# Side-chain preferences of a nanobody against an FeS cluster biogenesis domain-containing protein

The surface that this nanobody covers on its target, an FeS cluster biogenesis domain-containing protein from a Eubacteriaceae bacterium, is built from strands and their adjoining loops. Part of it is rich in aromatic side chains and part is mainly aliphatic, with a few charged residues nearby.

Target sequence: MNINISQQTNDYLKKKNINCLTLNMVIAGSGDLSGCAIPQVNYEEPSDKNRYYHTLVNNINVFIHKSAIEDDIKLEFVLRKFLFYTYVDVEGIKIL

Starting nanobody sequence: QVKLEESGGGSVQTGGSLRLTCAASGRTFLIIATGWFRQAPGKEREFVSGISWSGDSTGYADSVKGRFTISRDNAKNTVDLQMNSLKPEDTAIYYCAAHVRRLSGGRFELDNYWGQGTQVTVSS

Modelled complex:
């Protein structure tokens, strides 16, 4: 497993005093029974840590939901902006 | 294809209230953030308010702070803008916009979508 945090993301996290990144896979759909799981990043430690792989990257606590983990996975956390909202996103999640 | 539909627009007297709703529909998407914009005749479209999917981040234009409140219902994929103490200068077409993550062709892509707009008219 290879987990990287981009320089821009690392700088943002330091400026905001954020020390945690949690990657969840959230079921999404518009009223249908079968949605797909879509990655979502937040800055809070999960309450149910048993469902996550935990590692430290650049002094940031990174939690990856086990459902997102595949063999040879490479993840990168990147900084994105939409209008008023700057947020950390993730790249490298693949669907078969 | 994500579709945004605004509702709740209309006419009201100064000091009145209106509640706008933006409903998102479509397949295999997750909203990252939603915002409201407005455009008065002869003016540029301007940001009014926005909210992140988590609700932890909200933003308001200075001209509406304290009068407008944005809220979300992630189960319904809706975002509401409660507009109180309305003034004639709030008269505009109000547009909903959403920043979404969508599954397309086996990849997760980011897209922005806009609604058609709803007219808000505030009379003296």
């Amino acid at each position: 497993m290879n987990i990287n945090i981009s320089q821009q993301t690392n700088d943002y996290l330091k400026k905001k005093n954020i020390n945690c990144l949690t990657l969840n896979m959230v079921i999404a759909g518009s009223g249908d029974l079968s949605g797909c799981a879509i990655p979502q990043v937040n800055y809070e430690e999960p309450s149910d840590k048993n469902r996550y792989y935990h590692t430290l990257v650049n002094n940031i606590n990174v939690f990856i939901h086990k459902s997102a983990i595949e063999d040879d996975i490479k993840l990168e956390f990147v900084l994105r902006k939409f209008l008023f909202y700057t947020y950390v996103d993730v790249e490298g999640i693949k669907i078969l | 294809q994500v579709k945004l539909e605004e509702s709740g627009g209309g006419s009201v007297q100064t000091g009145g209230s209106l509640r706008l709703t933006c409903a998102a529909s479509g397949r295999t998407f997750l909203i990252i953030a939603t915002g409201w914009f407005r455009q008065a005749p002869g003016k540029e479209r301007e940001f009014v308010s926005g909210i992140s999917w988590s609700g932890d981040s909200t933003g308001y234009a200075d001209s509406v702070k304290g009068r407008f409140t944005i809220s979300r219902d992630n189960a319904k994929n809706t975002v509401d803008l409660q507009m109180n103490s309305l003034k004639p200068e709030d008269t505009a077409i109000y547009y909903c916009a959403a920043h979404v993550r969508r599954l397309s062709g086996g990849r997760f892509e980011l897209d922005n979508y806009w609604g058609q707009g709803t007219q808000v008219t505030v009379s003296s």

Numbering is sequential along each chain and follows no antibody scheme. In the starting complex, the target's Phe82, Leu83, Phe84, Tyr85 and Tyr87 meet the binder's framework and all three complementarity-determining regions (CDRs). The target's aliphatic patch, around Cys36, Ile38, Pro39, Ile93 and Ile95, is covered by CDR3 and part of CDR1.

All structures and changes in binding described here are computed, and none has been confirmed by measurement. Each candidate is made from, and compared with, the best design up to that point, called the reference.

## 1. G50A

G50A pushes predicted binding sharply downward. In the reference, Gly50 of CDR2 only grazes the target's Phe84. There may be no room for even a methyl group here, but the candidate cannot be placed reliably on the target, so the cause is uncertain.

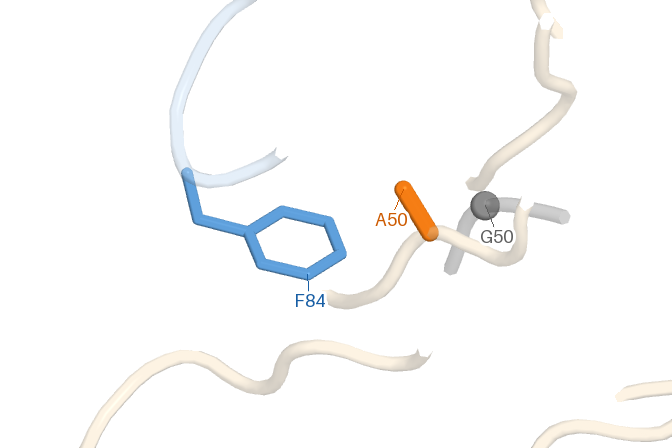
G50A beside target Phe84, with the old side chain in gray, the new one in orange and the target in blue. Here and below, any dashes link polar atoms that lie close in one sampled model; the discussion ignores those that don't recur across predictions.

## 2. F108Y

The F108Y candidate, set against the reference, is predicted to be an equivalent binder. Either ring at this CDR3 position lies against the target's Ile38, Pro39, Ile93 and Ile95. Tyrosine adds a hydrogen bond to the backbone of target Ala37, which perhaps only repays the cost of removing water from the hydroxyl. The reference is unchanged.

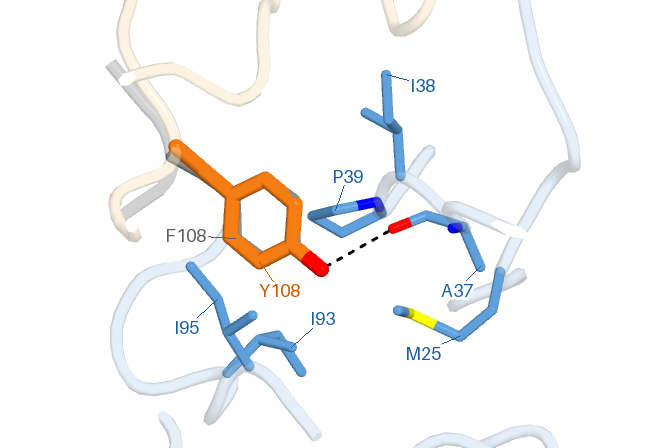
F108Y among target Met25, Ala37, Ile38, Pro39, Ile93 and Ile95.

## 3. H99G/N112D

Consider H99G/N112D, both in CDR3: modelled affinity is greatly lowered. The binder's His99 rests against target Phe82 and Tyr87 and hydrogen-bonds to the latter, whereas glycine keeps only a faint contact with Phe82. Asp112 engages that phenylalanine more than Asn112 does, and the whole binder shifts. Loss of the histidine ring is a plausible cause, although the edits are not separated.

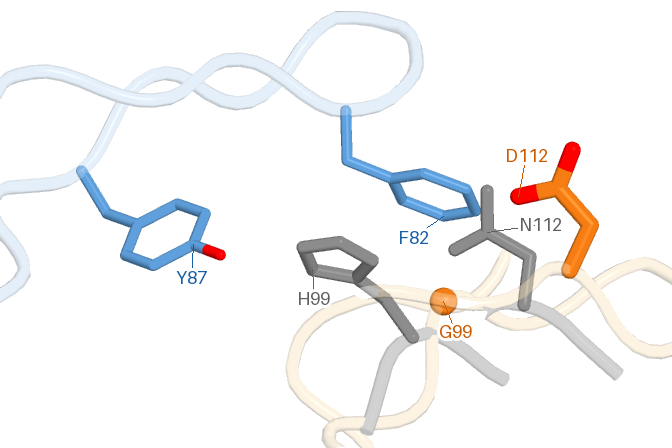
H99G/N112D with target Phe82 and Tyr87.

## 4. F29L

Once F29L is made, the binder is expected to grip the target more loosely than the reference does. Phe29 in CDR1 brushes target Ala28, Ser30 and Ile38, while leucine settles on Ala28 alone. The binder's Arg27 gains target Leu33, but its Thr28, Leu30 and Arg101 lose target Cys36, Gln40 and Ile38, respectively. The ring may therefore help to position other binder residues.

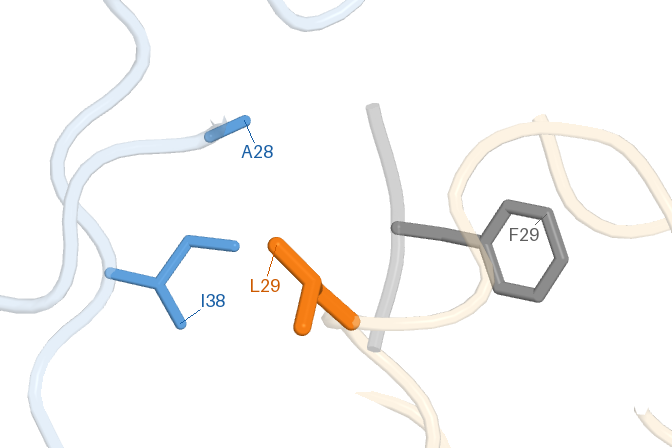
F29L near target Ala28 and Ile38, with the old binder laid onto the new pose.

## 5. G26N/F29M

For G26N/F29M, the computed verdict is weaker binding. Both CDR1 positions stay in light contact with the target, position 26 moving from its Ser30 to its Asp32, and position 29 to its Leu33. The binder's Gly106 gains a backbone hydrogen bond with target Ile95, but the contacts lost with F29L are lost again, suggesting a similar disturbance.

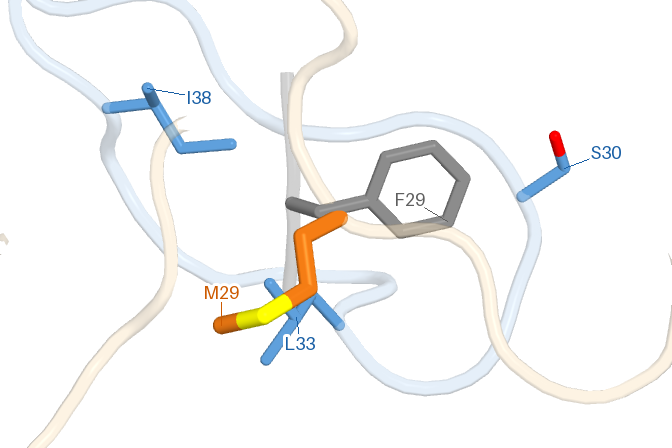
F29M with target Ser30, Leu33 and Ile38.

## 6. F29M/N112H

The pair under evaluation is F29M/N112H, and the result is a looser predicted binder. Met29 skims target Ala28, Gly29 and Ile38, and His112 gives up the asparagine's slight contact with target Phe82, while the binder's Ala33 gains target Phe84. These small changes explain little, though replacement of Phe29 is shared with the previous two candidates.

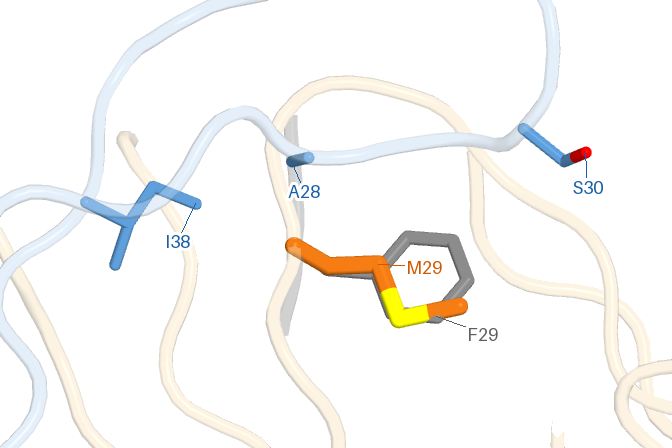
F29M with target Ala28, Ser30 and Ile38.

## 7. T28N/S57W

T28N/S57W moves predicted binding upward. In CDR1, Asn28 keeps the threonine's contact with target Cys36 and adds a hydrogen bond to its backbone. In CDR2, Ser57 reaches only target Tyr85, whereas the broad indole of Trp57 also covers Phe84.

The neighbouring binder residue Asp56 now meets Tyr85 and hydrogen-bonds to it, although the binder's Leu30 and Ile32 lose target Gln40 and Tyr85, respectively. This comparison cannot divide the credit between the edits. Both are carried forward in the new reference.

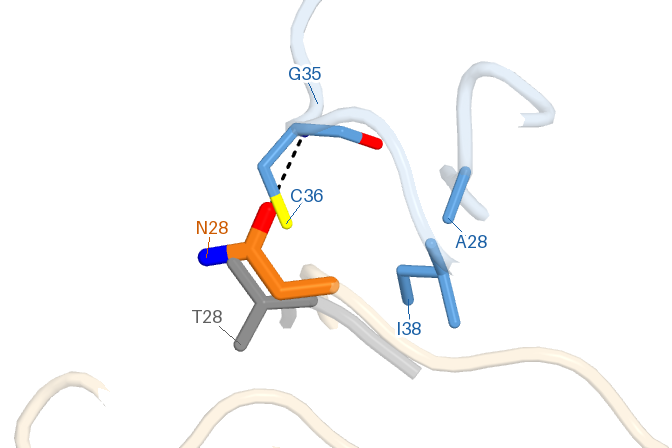
T28N with target Ala28, Gly35, Cys36 and Ile38.

## 8. L103F

Set against the new reference, the L103F candidate is modelled as binding about equally well. Leucine and phenylalanine at this CDR3 position both contact target Cys36 and Ile95. The larger ring finds no new partner, so leucine apparently supplies enough nonpolar surface, and it is retained.

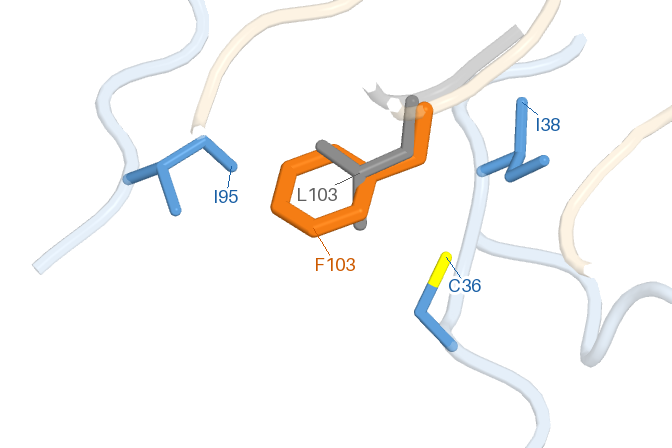
L103F with target Cys36, Ile38 and Ile95.

## 9. I32Q

Consider I32Q: relative to the reference, predicted affinity falls steeply. The binder's Ile32, in CDR1, sits against target Tyr87, whereas glutamine makes only glancing contact with Tyr85 and Tyr87. A flexible amide probably suits these rings less well than a branched hydrocarbon. A new salt bridge from binder Arg27 to target Asp32 does not compensate.

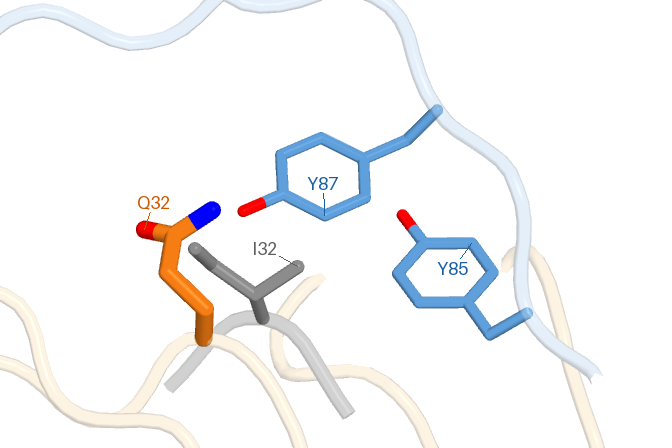
I32Q beside target Tyr85 and Tyr87.

## 10. G35F

With G35F in place, the binder is expected to hold the target more tightly than the reference does. Gly35, at the end of CDR1, has no lasting contact with the target, but phenylalanine reaches its Phe82, Leu83 and Tyr85, apparently filling a vacant hydrophobic space. The binder's Leu30 and Ile32 regain target Gln40 and Tyr85, while its Ala33 loses Phe82. This candidate becomes the reference.

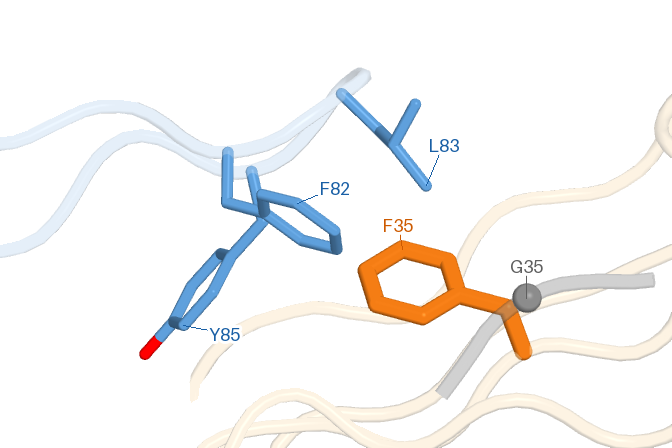
G35F with target Phe82, Leu83 and Tyr85.

## 11. W53T/F108N

For W53T/F108N, the prediction is weaker binding. Trp53 in CDR2 lies against target Val26 and Gln40, and threonine holds neither. Asn108 keeps only a light touch on target Pro39 and Ile95, where the phenylalanine spans the aliphatic patch. Each edit removes a ring from the interface, so either or both may be responsible.

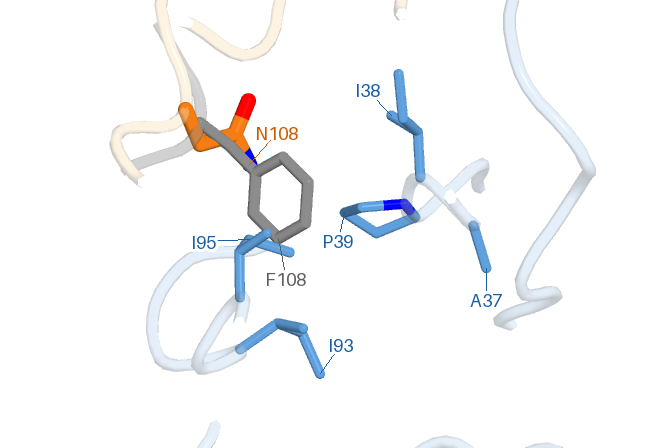
F108N with target Ala37, Ile38, Pro39, Ile93 and Ile95.

## 12. I32R/D56N

Here the edits are I32R/D56N, and the resulting binder is predicted to be far looser. Arg32 retains target Tyr87 but loses Tyr85. Asn56 loses the aspartate's packing and hydrogen bond with Tyr85 and scarcely reaches target Tyr43, which Asp56 contacts fully. Both edits thus withdraw from the same tyrosine. The result agrees with I32Q in suggesting that polar residues suit position 32 poorly, but D56N may contribute.

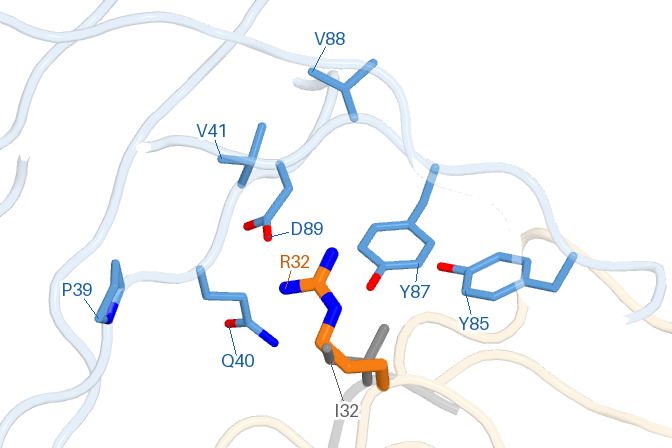
I32R with target Pro39, Gln40, Val41, Tyr85, Tyr87, Val88 and Asp89.

## 13. N28S/F29P/I32F/R101V

N28S/F29P/I32F/R101V drives computed binding far downward. In the reference, the binder's Asn28 contacts target Cys36, its Phe29 meets target Gly29, and its Ile32 meets Tyr85 and Tyr87. Arg101 in CDR3 lies along target Ile38 and Pro39 and forms a salt bridge with Asp89.

No dependable arrangement emerges for the candidate, so its contacts are unknown. Proline could distort CDR1, phenylalanine could crowd the tyrosines, and valine cannot form a salt bridge, but no edit can be singled out.

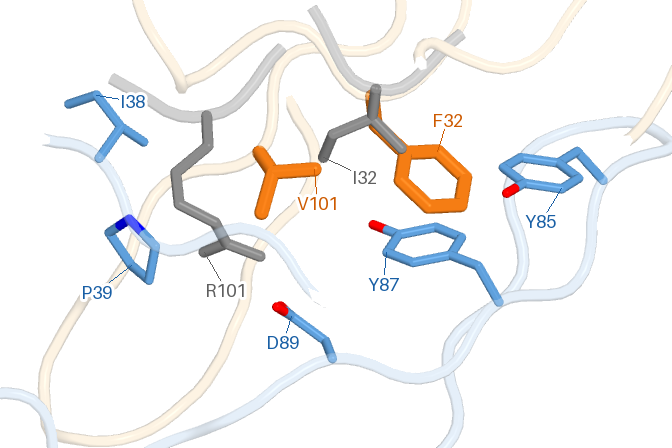
R101V and I32F with target Ile38, Pro39, Tyr85, Tyr87 and Asp89, the candidate laid onto the earlier design's pose.

## 14. S52W

The S52W candidate, compared with the reference, is a much weaker predicted binder. Ser52 in CDR2 contacts target Tyr85, and tryptophan extends to Tyr87 as well. Other contacts appear, including binder Phe35 with target Phe84, but Tyr85 loses its packing with the binder's Ile32 and Ala33 and its hydrogen bond with Asp56. The bulky indole seems to displace an arrangement that already fits this tyrosine.

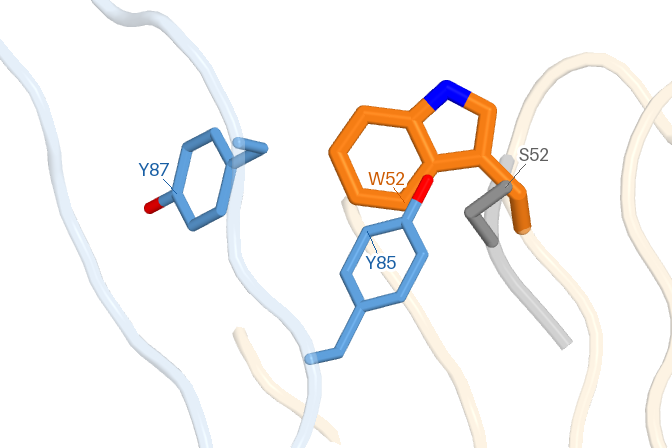
S52W beside target Tyr85 and Tyr87.

## 15. F108Y

Consider F108Y again, now on a reference carrying T28N/G35F/S57W: predicted affinity is neither appreciably raised nor lowered. As before, tyrosine preserves the contacts with target Ile38, Pro39, Ile93 and Ile95 and hydrogen-bonds to the Ala37 backbone. The ring appears to matter more than the hydroxyl, and the reference stands.

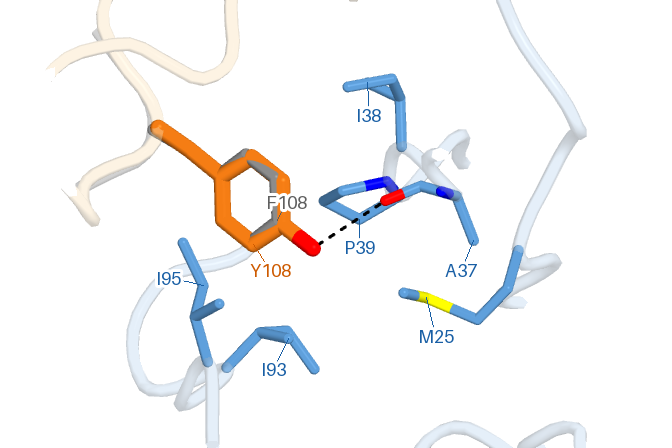
F108Y surrounded by target Met25, Ala37, Ile38, Pro39, Ile93 and Ile95.

## 16. W57S/F108Y

Once W57S/F108Y is made, the modelled grip is far looser than that of the reference. Ser57 keeps target Tyr85 but loses Phe84, and the binder's Leu30 loses target Gln40. Tyr108 makes the same contacts as in the previous candidate. Because F108Y alone is neutral on this reference, the loss points to W57S, and suggests that tryptophan is valuable for spanning both target rings.

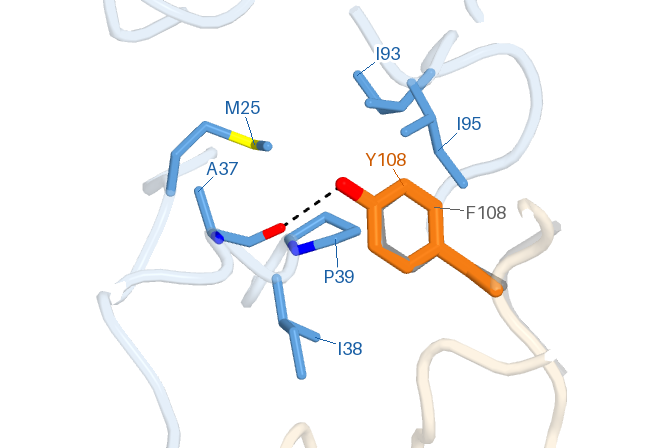
F108Y with target Met25, Ala37, Ile38, Pro39, Ile93 and Ile95.

## 17. I31T/S54L/R101K/F108Y

For I31T/S54L/R101K/F108Y, the computed verdict is stronger binding. Position 31 in CDR1 has no persistent target contact before or after. In CDR2, Ser54 only brushes target Gln40 and Tyr85, whereas Leu54 rests against Asn42.

Lys101 keeps the contact with target Ile38 and the salt bridge with Asp89, and hydrogen-bonds to the Pro39 backbone. It also lacks the arginine's close approach to target Arg80, which may relieve repulsion. Tyr108 again bonds to the backbone of target Ala37. As F108Y alone is neutral, the gain probably lies among the other edits, which are not separated. All four are carried forward.

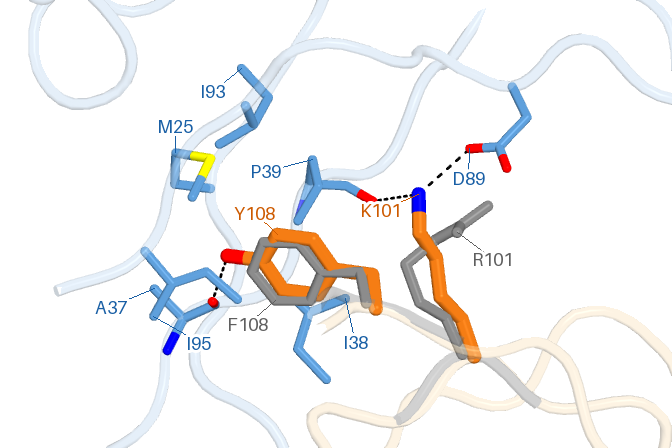
F108Y and R101K with target Met25, Ala37, Ile38, Pro39, Asp89, Ile93 and Ile95.

## The final design and what the target favors

Candidate 17 is the best design overall. It carries T28N/I31T/G35F/S54L/S57W/R101K/F108Y and is predicted to bind far better than the starting nanobody, with a confidently modelled interface.

Final sequence: QVKLEESGGGSVQTGGSLRLTCAASGRNFLTIATFWFRQAPGKEREFVSGISWLGDWTGYADSVKGRFTISRDNAKNTVDLQMNSLKPEDTAIYYCAAHVKRLSGGRYELDNYWGQGTQVTVSS

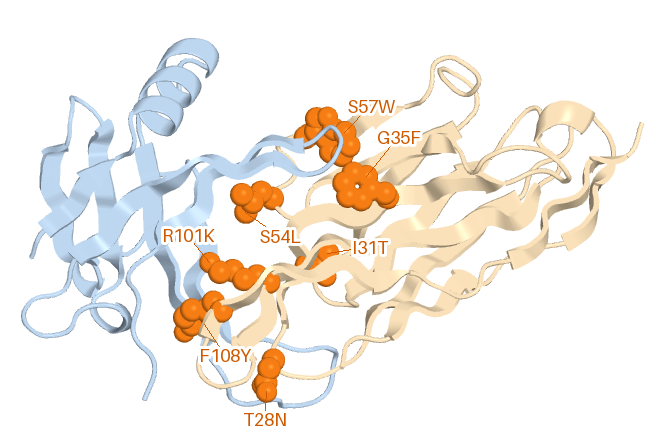
The whole final complex, with the target in pale blue, the binder in pale orange and the side chains that differ from the start as orange spheres.

The predictions favor a binder that encloses the target's aromatic stretch from Phe82 to Tyr87. Large rings suit binder positions 35 and 57, where phenylalanine and tryptophan have the clearest support, alongside framework Phe37 and Phe47. The same stretch favors a branched hydrophobic residue at 32 and small residues at 50 and 52. The binder's His99 and Asp56 hydrogen-bond to the target's tyrosines and appear worth keeping, though each is changed only together with another edit.

On the aliphatic patch, the predictions favor an aromatic ring at binder position 108, either phenylalanine or tyrosine, and accept leucine or phenylalanine at 103. Phenylalanine is preferred nearby at 29. Asn28, Leu54 and a positive Lys101 facing target Asp89 belong to the best design, but their individual contributions are unresolved.

The predictions disfavor polar or charged residues at 32, added bulk at 50 or 52, and loss of the ring at 57, and probably also at 29, 99 and 108. Extra size appears useful where it reaches uncovered hydrophobic surface, and is best avoided where it displaces the binder residues already gathered around the target's Tyr85.